# Reading a nanobody interface on a RelE/ParE family toxin

Target sequence: MGLEIRLTKRAEEDLNEIFNYVAQDNPDAAERFAQRLLKRTEILRTFPNAGRTFRKRERIRRLVEGPILILYTVHLQARQVEIRRFWHGARGTPKGDDI

Starting binder sequence: QVQLAETGGGLVQPGGARTLSCAASESILKFVRVGWYRQAPGKPRELVAEIYLAGVIRYGDSLKGRFTISRDNAANTVNLQMNNLAPEDTALYYCNARQILALRFVDYWGQGTQVTVSS

Predicted complex (target, then binder):
């Protein structure tokens, strides 16, 4: 059994925004991409350290799926992975108040 | 807990028009798409029209521009205007809403509203 994955409210909004952005061109592509992104995120239940350290002080890690950065923190005592953002790389490097 | 309620069905003469309305128990802005599907007896369910949160609209292939989907955010409804109805449009019309929830797609369906076009 793995860790619980919890999305922040901002991460949920990010998923919807990304979905809508892709769907503007091709709704079928948006659904396939969302499926891939969600499946990639699920691996963190078992492999919470699969992402690389992104911000050491804040203990933020990043996992990549295509153009999307999955920004998350691991809370082992709570047995939880918290997904803080889904960030499109074309927006540049996320900054502290972006996470 | 999401509930969808379809209204506007009934008997209509060929060439007639109808507006179907789908009311959601939660804000329709929570769904990545909302749409209308139909199923005639003995036939598979087919897409009639869907509208994505960003506003992209798709219609089923067989409708030839006779149907228009619109979203009313203030009324929290998704409406289907059907024009020039023919007997082949007779079907049970369902509202569907899709949400990304807890890392999966979740679909919600209404109970359907019957549209019957007399022959």
């Amino acid at each position: 059994m793995g860790l619980e994955i919890r999305l922040t409210k901002r991460a949920e909004e990010d998923l919807n925004e990304i979905f809508n952005y892709v769907a503007q061109d091709n709704p079928d592509a948006a659904e396939r991409f969302a499926q891939r992104l969600l499946k990639r995120t699920e691996i963190l239940r078992t492999f919470p350290n699969a992402g690389r350290t992104f911000r050491k002080r804040e203990r933020i890690r990043r996992l990549v799926e295509g153009p999307i950065l999955i920004l998350y923190t691991v809370h082992l005592q709570a047995r939880q992975v918290e997904i803080r953002r889904f960030w499109h790389g074309a927006r540049g490097t996320p900054k502290g108040d972006d996470i | 807990q999401v509930q969808l309620a379809e209204t506007g069905g009934g008997l209509v003469q060929p060439g007639g028009a109808r507006t179907l309305s789908c009311a959601a128990s939660e804000s329709i802005l929570k769904f990545v798409r909302v749409g209308w599907y139909r199923q005639a007896p003995g036939k598979p369910r087919e897409l009639v029209a869907e509208i994505y949160l960003a506003g992209v609209i798709r219609y089923g292939d067989s409708l030839k521009g006779r149907f228009t989907i619109s979203r009313d955010n203030a009324a929290n409804t998704v409406n289907l205007q059907m024009n020039n109805l023919a007997p082949e449009d007779t079907a049970l019309y369902y509202c569907n809403a899709r949400q990304i929830l807890a890392l999966r797609f979740v679909d919600y369906w209404g109970q359907g509203t019957q549209v019957t076009v007399s022959s």

The target is a type II toxin-antitoxin system RelE/ParE family toxin from a Verrucomicrobiota bacterium, possibly just one domain of it. The binder is a 119-residue nanobody, numbered sequentially rather than by an antibody scheme. All structures and binding changes here are computed predictions, not measurements.

The site is mostly helical. Target F19 meets binder V32 of CDR1, Y52 of CDR2, and I100 and F105 of CDR3. Nearby, target E31 pairs with binder R33 and R98, and target D28 with binder R58. CDR2 also covers target N20, Q24 and P27, while binder L103 reaches a largely hydrophobic patch between helix and strand.

Each variant is compared with the parent sequence, meaning the best design so far.

## Around target F19 and E31

Should the binder carry F105R, its predicted affinity for the target falls sharply. In the parent sequence, F105 lies against target F19, E31 and A34. With arginine, the complex cannot be placed reliably, so its contacts are unknown. A positive charge might seem to suit E31, but the position probably needs a nonpolar surface against F19 and A34.

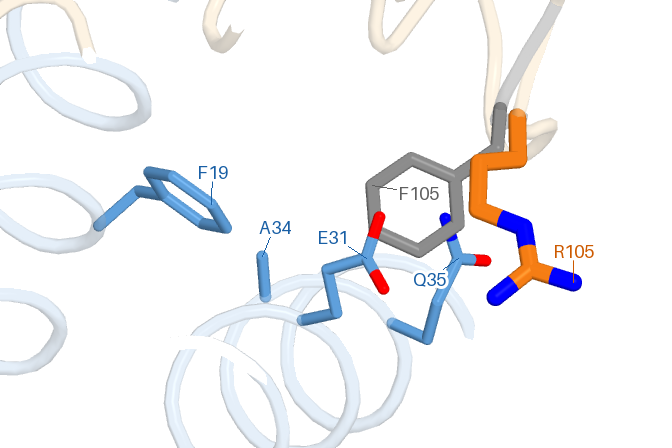
F105R near target F19, E31, A34 and Q35, with the old side chain in gray, the new one in orange and target residues in blue. The close-ups each come from a single predicted structure, whose polar contacts are dashed; the text follows the consensus of the predictions, so the two can differ.

Scoring R33K suggests better binding to the target. Both arginine and lysine form a salt bridge from CDR1 to target E31, so that contact does not explain the gain. The smaller head group of lysine may fit more easily where binder R98 also approaches E31. The edit joins the parent sequence.

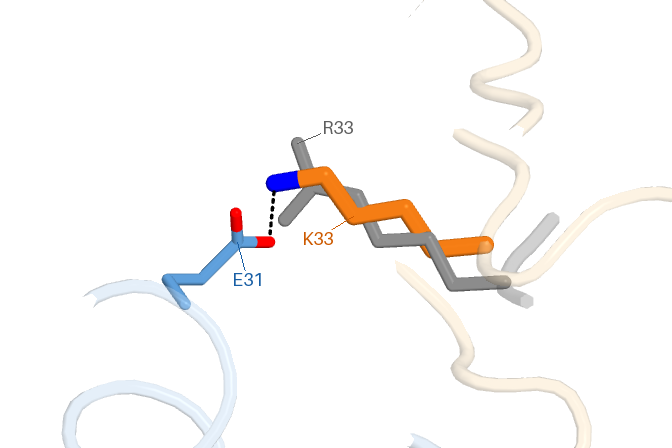
R33K beside target E31.

When Y52F is modeled, the complex is destabilized. In the current parent sequence, Y52 rests on target F19 and P27 and hydrogen-bonds to target E31. Phenylalanine keeps the ring contacts but lacks the hydroxyl for that bond. Binder V56 also loses target P27, and binder I100 loses target L15. The hydroxyl may therefore help seat the binder as a whole.

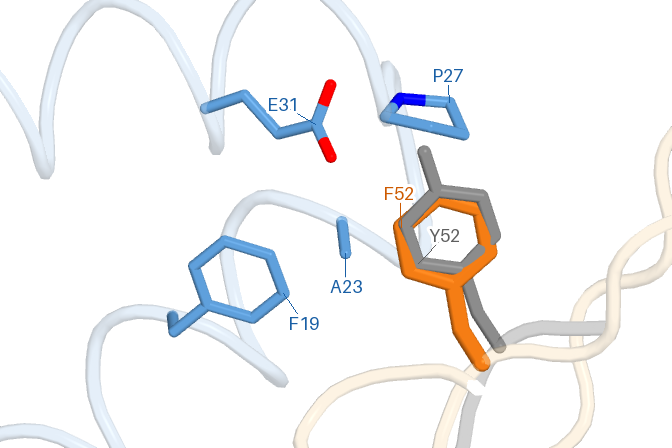
Y52F with target F19, A23, P27 and E31.

The V32N variant, set against the parent sequence, is predicted to be a weaker binder. Like valine, asparagine touches target F19, and it adds a hydrogen bond to target N16, while binder V56 loses target P27. The new bond apparently does not repay the cost of putting a polar amide against an aromatic ring.

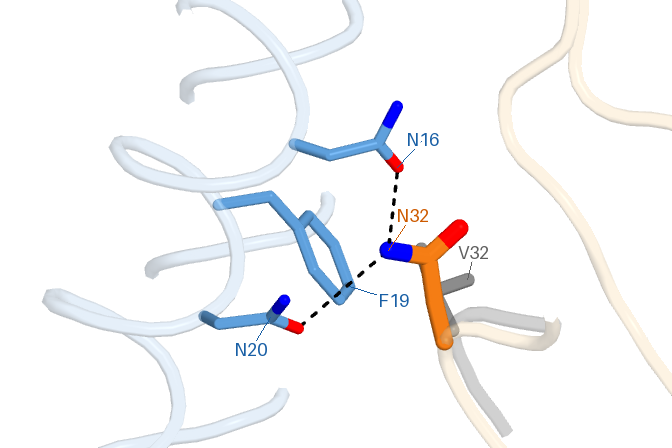
V32N with target N16, F19 and N20.

## CDR2 along the target helices

The predicted effect of V56I is a decrease in binding. Valine and isoleucine both contact target Q24 and P27, so the extra carbon finds no new partner. The contacts leave the loss unexplained, though room here may be limited.

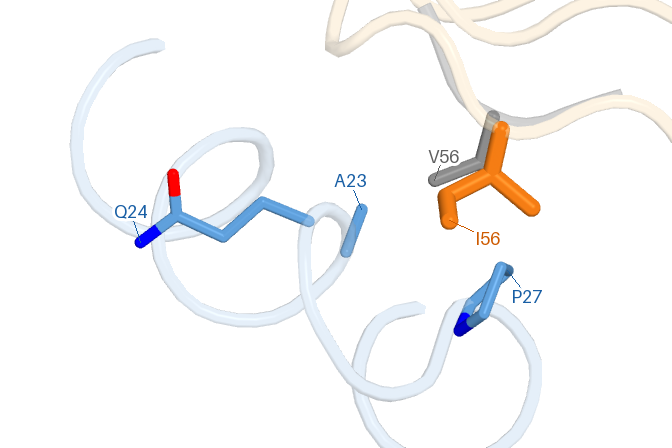
V56I with target A23, Q24 and P27.

If Y52D is engineered into the binder, the target is expected to find it a much looser partner. No dependable binding arrangement emerges. Aspartate removes the ring that covers target F19 and P27, and it probably sets a negative charge near target E31, where tyrosine offers a hydrogen bond.

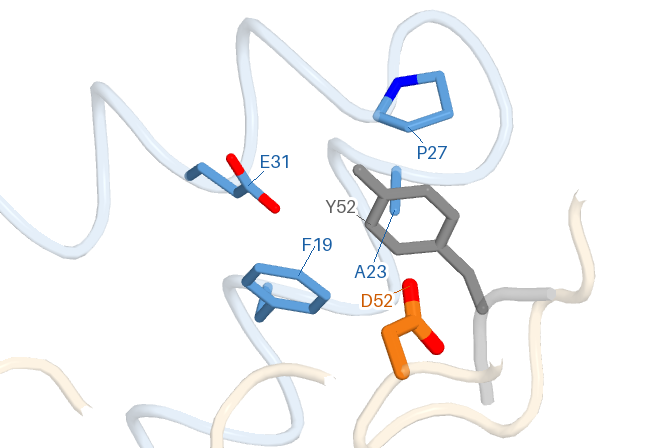
Y52D with target F19, A23, P27 and E31.

Should the binder carry Y52Q, its computed affinity drops steeply. Again, the position of the binder is too uncertain to read contacts from. Glutamine is neutral and can donate a hydrogen bond, so charge repulsion cannot be the whole story at this position. Losing the broad aromatic face is the likelier shared cause.

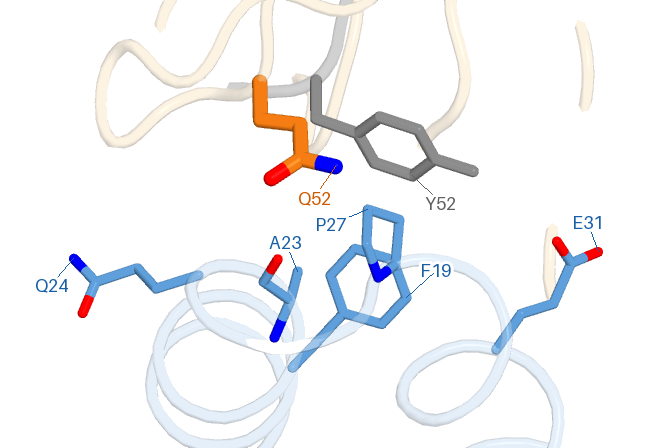
Y52Q with target F19, A23, Q24, P27 and E31.

## The acidic residues and the hydrophobic patches

Scoring R98Y suggests far poorer binding. R98 in CDR3 forms a salt bridge with target E31, and with tyrosine there is no trustworthy placement of the complex. A neutral, rigid ring presumably cannot stand in for a long, flexible cation, even with binder K33 still available.

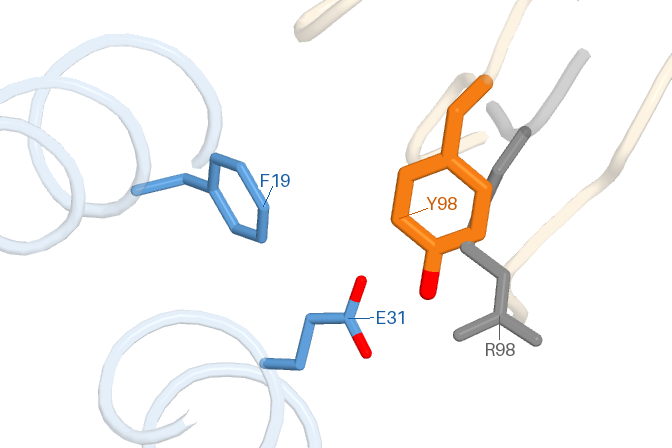
R98Y with target F19 and E31.

When L103T is modeled, the complex becomes less stable. Leucine nestles among target I5, L7, L38 and T41. Threonine keeps I5 and T41 and adds a hydrogen bond to target E42, but loses L7 and L38, although binder I100 now reaches L38. As with V32N, a new hydrogen bond seems a poor trade for hydrophobic surface.

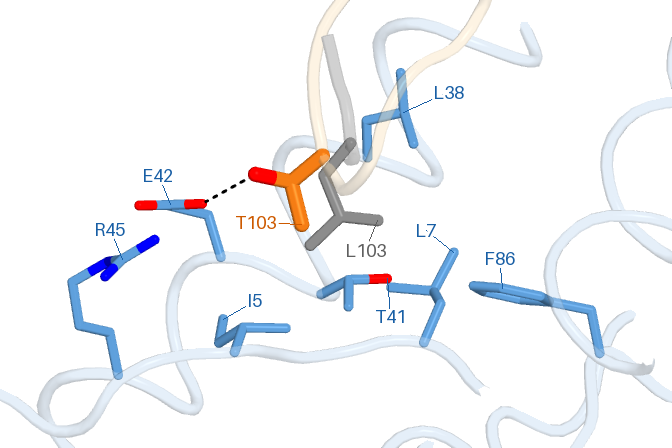
L103T with nearby target residues, including I5, L7, L38, T41 and E42.

The R58K variant is predicted to bind about as well as the parent sequence. Lysine preserves the salt bridge from CDR2 to target D28 and adds contact with target P27. Either cation appears to serve, and the parent sequence keeps R58.

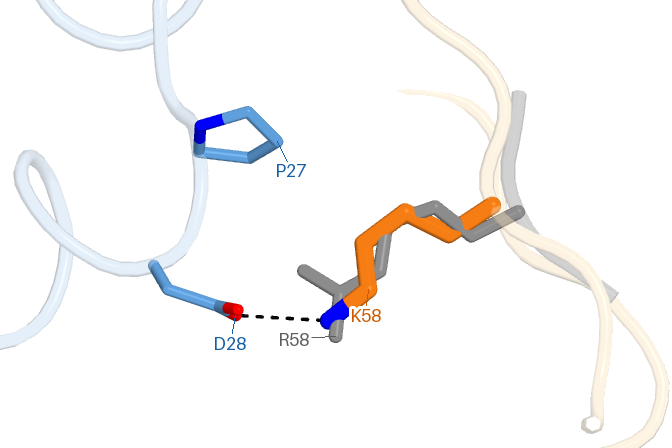
R58K with target P27 and D28.

For K33Y, the computed change in binding is a decrease. Lysine pairs with target E31, whereas tyrosine makes no lasting contact with the target. Its neighbors rearrange: binder Y52 loses its hydrogen bond to E31, and V56 loses target P27. New contacts form from Y52 to target A23, from I100 to target L38, and from the L53 backbone to target N20, but seemingly do not compensate. The bulky ring may disturb the group around E31.

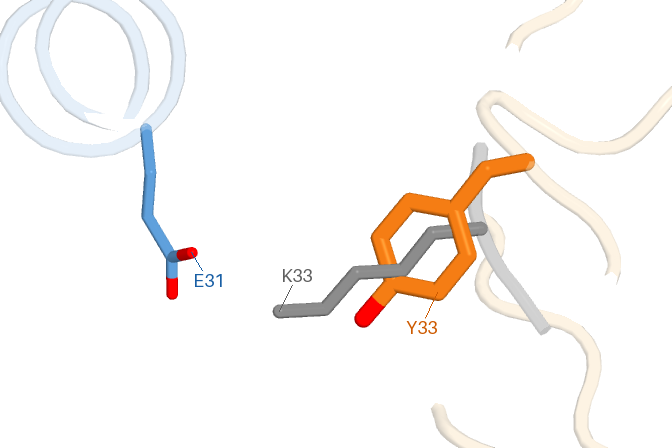
K33Y beside target E31.

If I100H is introduced, the binder is expected to become a far looser partner. I100 in CDR3 sits against target L15 and F19, while the histidine variant yields no reliable complex. A flat, polar imidazole is probably a poor match for a surface that accommodates a branched hydrocarbon.

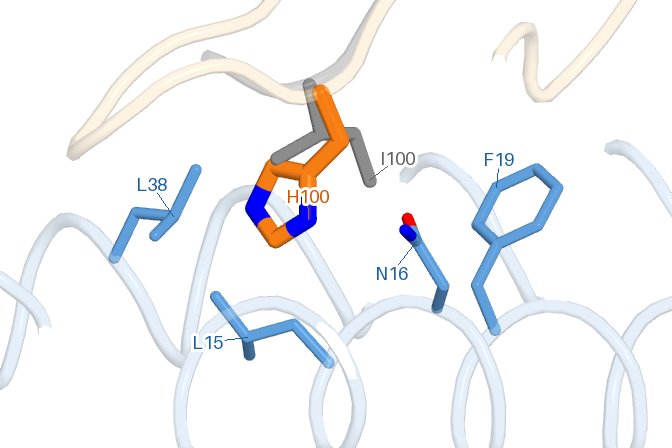
I100H with target L15, N16, F19 and L38.

## CDR2 beside target P27

Should the binder carry R58Y, its predicted affinity falls. Tyrosine leans on target P27 but gives up the salt bridge to target D28, and binder I100 loses target L15. Since R58K also reaches P27 and holds steady in the prediction, the missing positive charge is the likely difference.

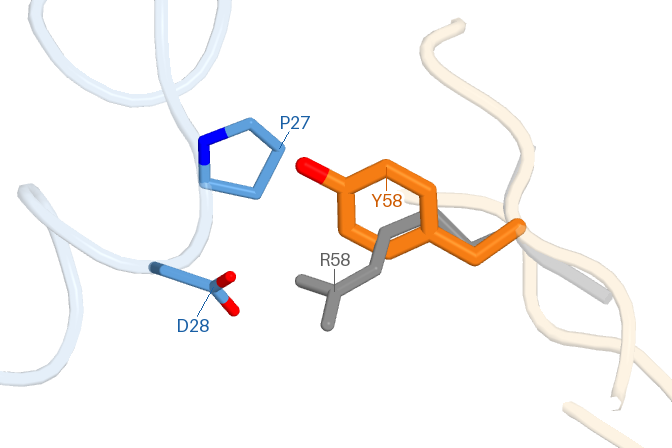
R58Y with target P27 and D28.

Scoring V56P suggests improved binding. Proline keeps valine's contacts with target Q24 and P27 and adds target A23. Binder A54 also takes over from L53 against target N20. Proline is compact and restricts the backbone, so it may settle CDR2 against the helix in a way the larger isoleucine does not. The parent sequence now carries R33K/V56P.

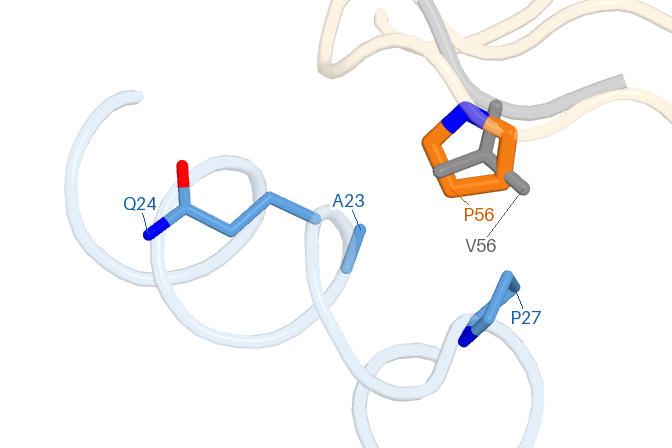
V56P with target A23, Q24 and P27.

## CDR3 and the neighborhood of target E31

When Q99R is modeled, the complex is essentially unaffected. Neither glutamine nor arginine at this CDR3 position engages the target consistently. Although the site is acidic, an added positive charge seems to achieve little without a partner in reach, and the edit is not kept.

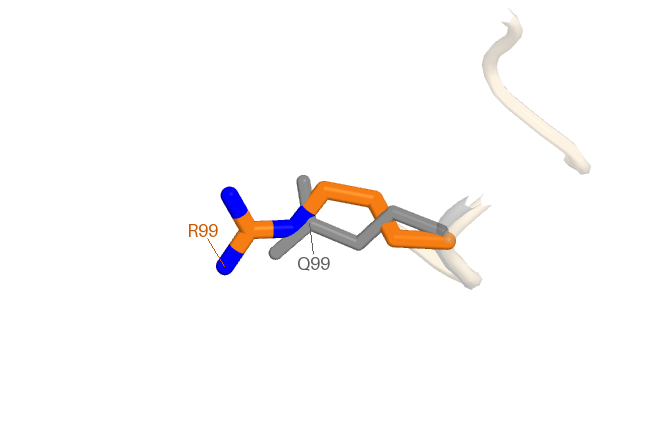
Q99R, with no target residue close enough to be drawn.

The R98Y variant, now made on the parent sequence containing P56, is predicted to be a weaker binder. This time contacts can be read: tyrosine only grazes target E31 where arginine forms a salt bridge, and binder P56 loses target A23. The predicted penalty is milder than before, but both backgrounds favor arginine.

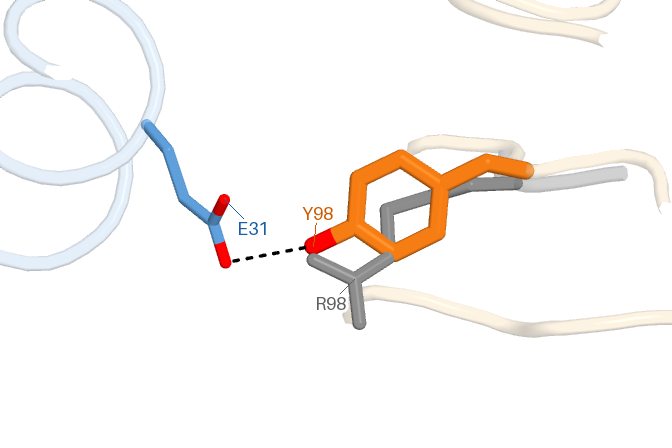
R98Y beside target E31.

The computed effect of A102R on binding is negligible. Alanine makes only glancing contact with target E12, and arginine does no more. Opposite charges near each other do not guarantee a salt bridge, and the parent sequence keeps alanine.

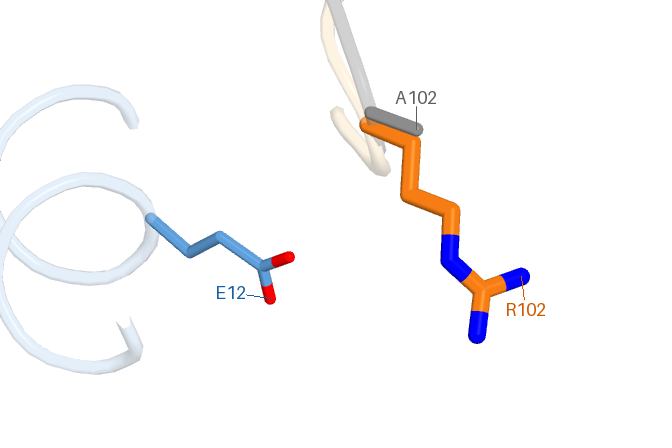
A102R beside target E12.

If K33N is built into the binder, the target is expected to find it much the same partner. Asparagine gives up the salt bridge to target E31 and forms no persistent contact in its place. That bridge thus appears dispensable in this parent sequence, which suggests that the trouble with K33Y lies more in bulk than in lost charge. K33 stays.

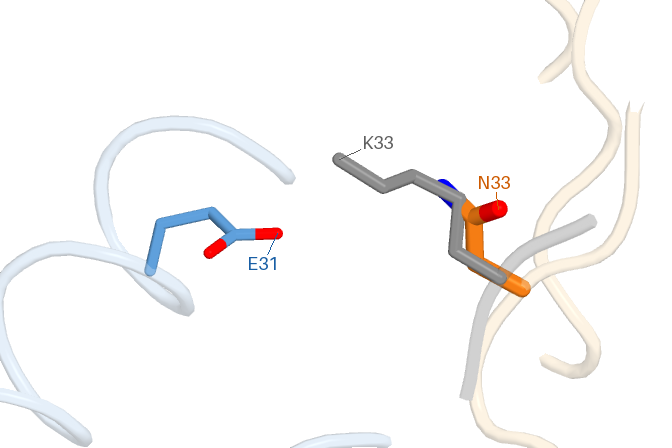
K33N beside target E31.

Should the binder carry Y52L, its predicted affinity falls a long way. Leucine keeps contact with target P27 but loses both target F19 and the hydrogen bond to target E31. Binder P56 also loses target A23, while L53 regains target N20. Hydrophobicity alone seems insufficient: of the replacements for Y52, only the aromatic phenylalanine avoids a large predicted loss.

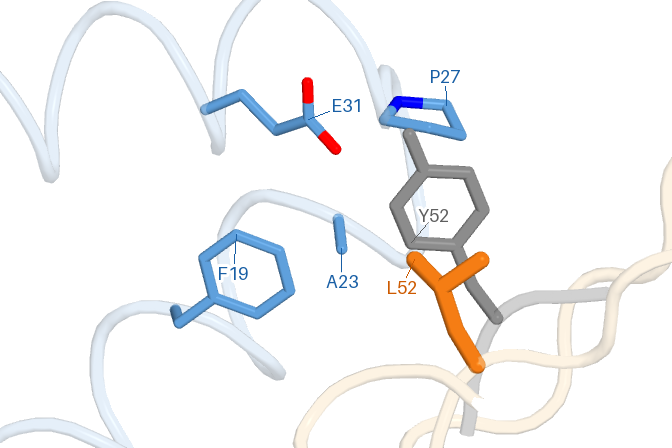
Y52L with target F19, A23, P27 and E31.

## The interface as a whole

The best design overall carries R33K/V56P. It is predicted to bind far better than the starting nanobody, with moderate confidence in the modeled interface.

Final binder sequence: QVQLAETGGGLVQPGGARTLSCAASESILKFVKVGWYRQAPGKPRELVAEIYLAGPIRYGDSLKGRFTISRDNAANTVNLQMNNLAPEDTALYYCNARQILALRFVDYWGQGTQVTVSS

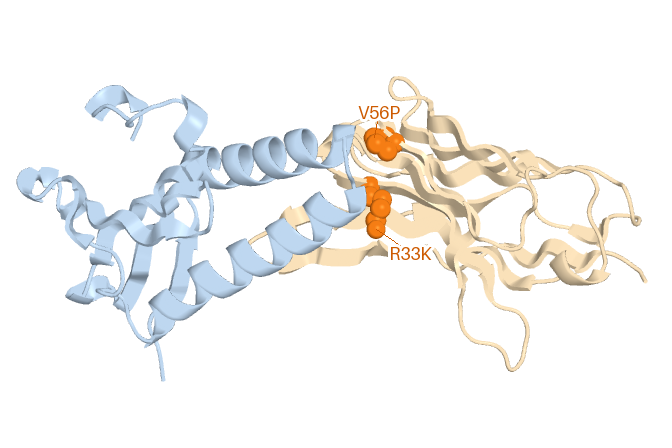
The whole final complex, with the target in pale blue, the binder in pale orange and the side chains changed by R33K/V56P as orange spheres.

The predictions favor nonpolar cover over target F19 and its surroundings, supplied by binder V32, I100 and F105, with L103 filling the patch around target I5, L7 and L38. Binder position 52 wants tyrosine, whose ring spans target F19 and P27 while its hydroxyl reaches target E31. At binder position 56, compact proline is preferred against target A23, Q24 and P27.

Positive charge is favored in particular places: arginine at binder position 98 for target E31, and arginine or lysine at 58 for target D28. Binder position 33 does best with lysine or asparagine, and less well with the bulkier arginine or tyrosine. Arginine at 99 or 102 brings no predicted gain.

The predictions argue against polar or charged side chains at the hydrophobic positions, even when they add a hydrogen bond, and against extra bulk at 56, tyrosine in place of the binder's salt-bridging residues, and above all a nonaromatic side chain at 52.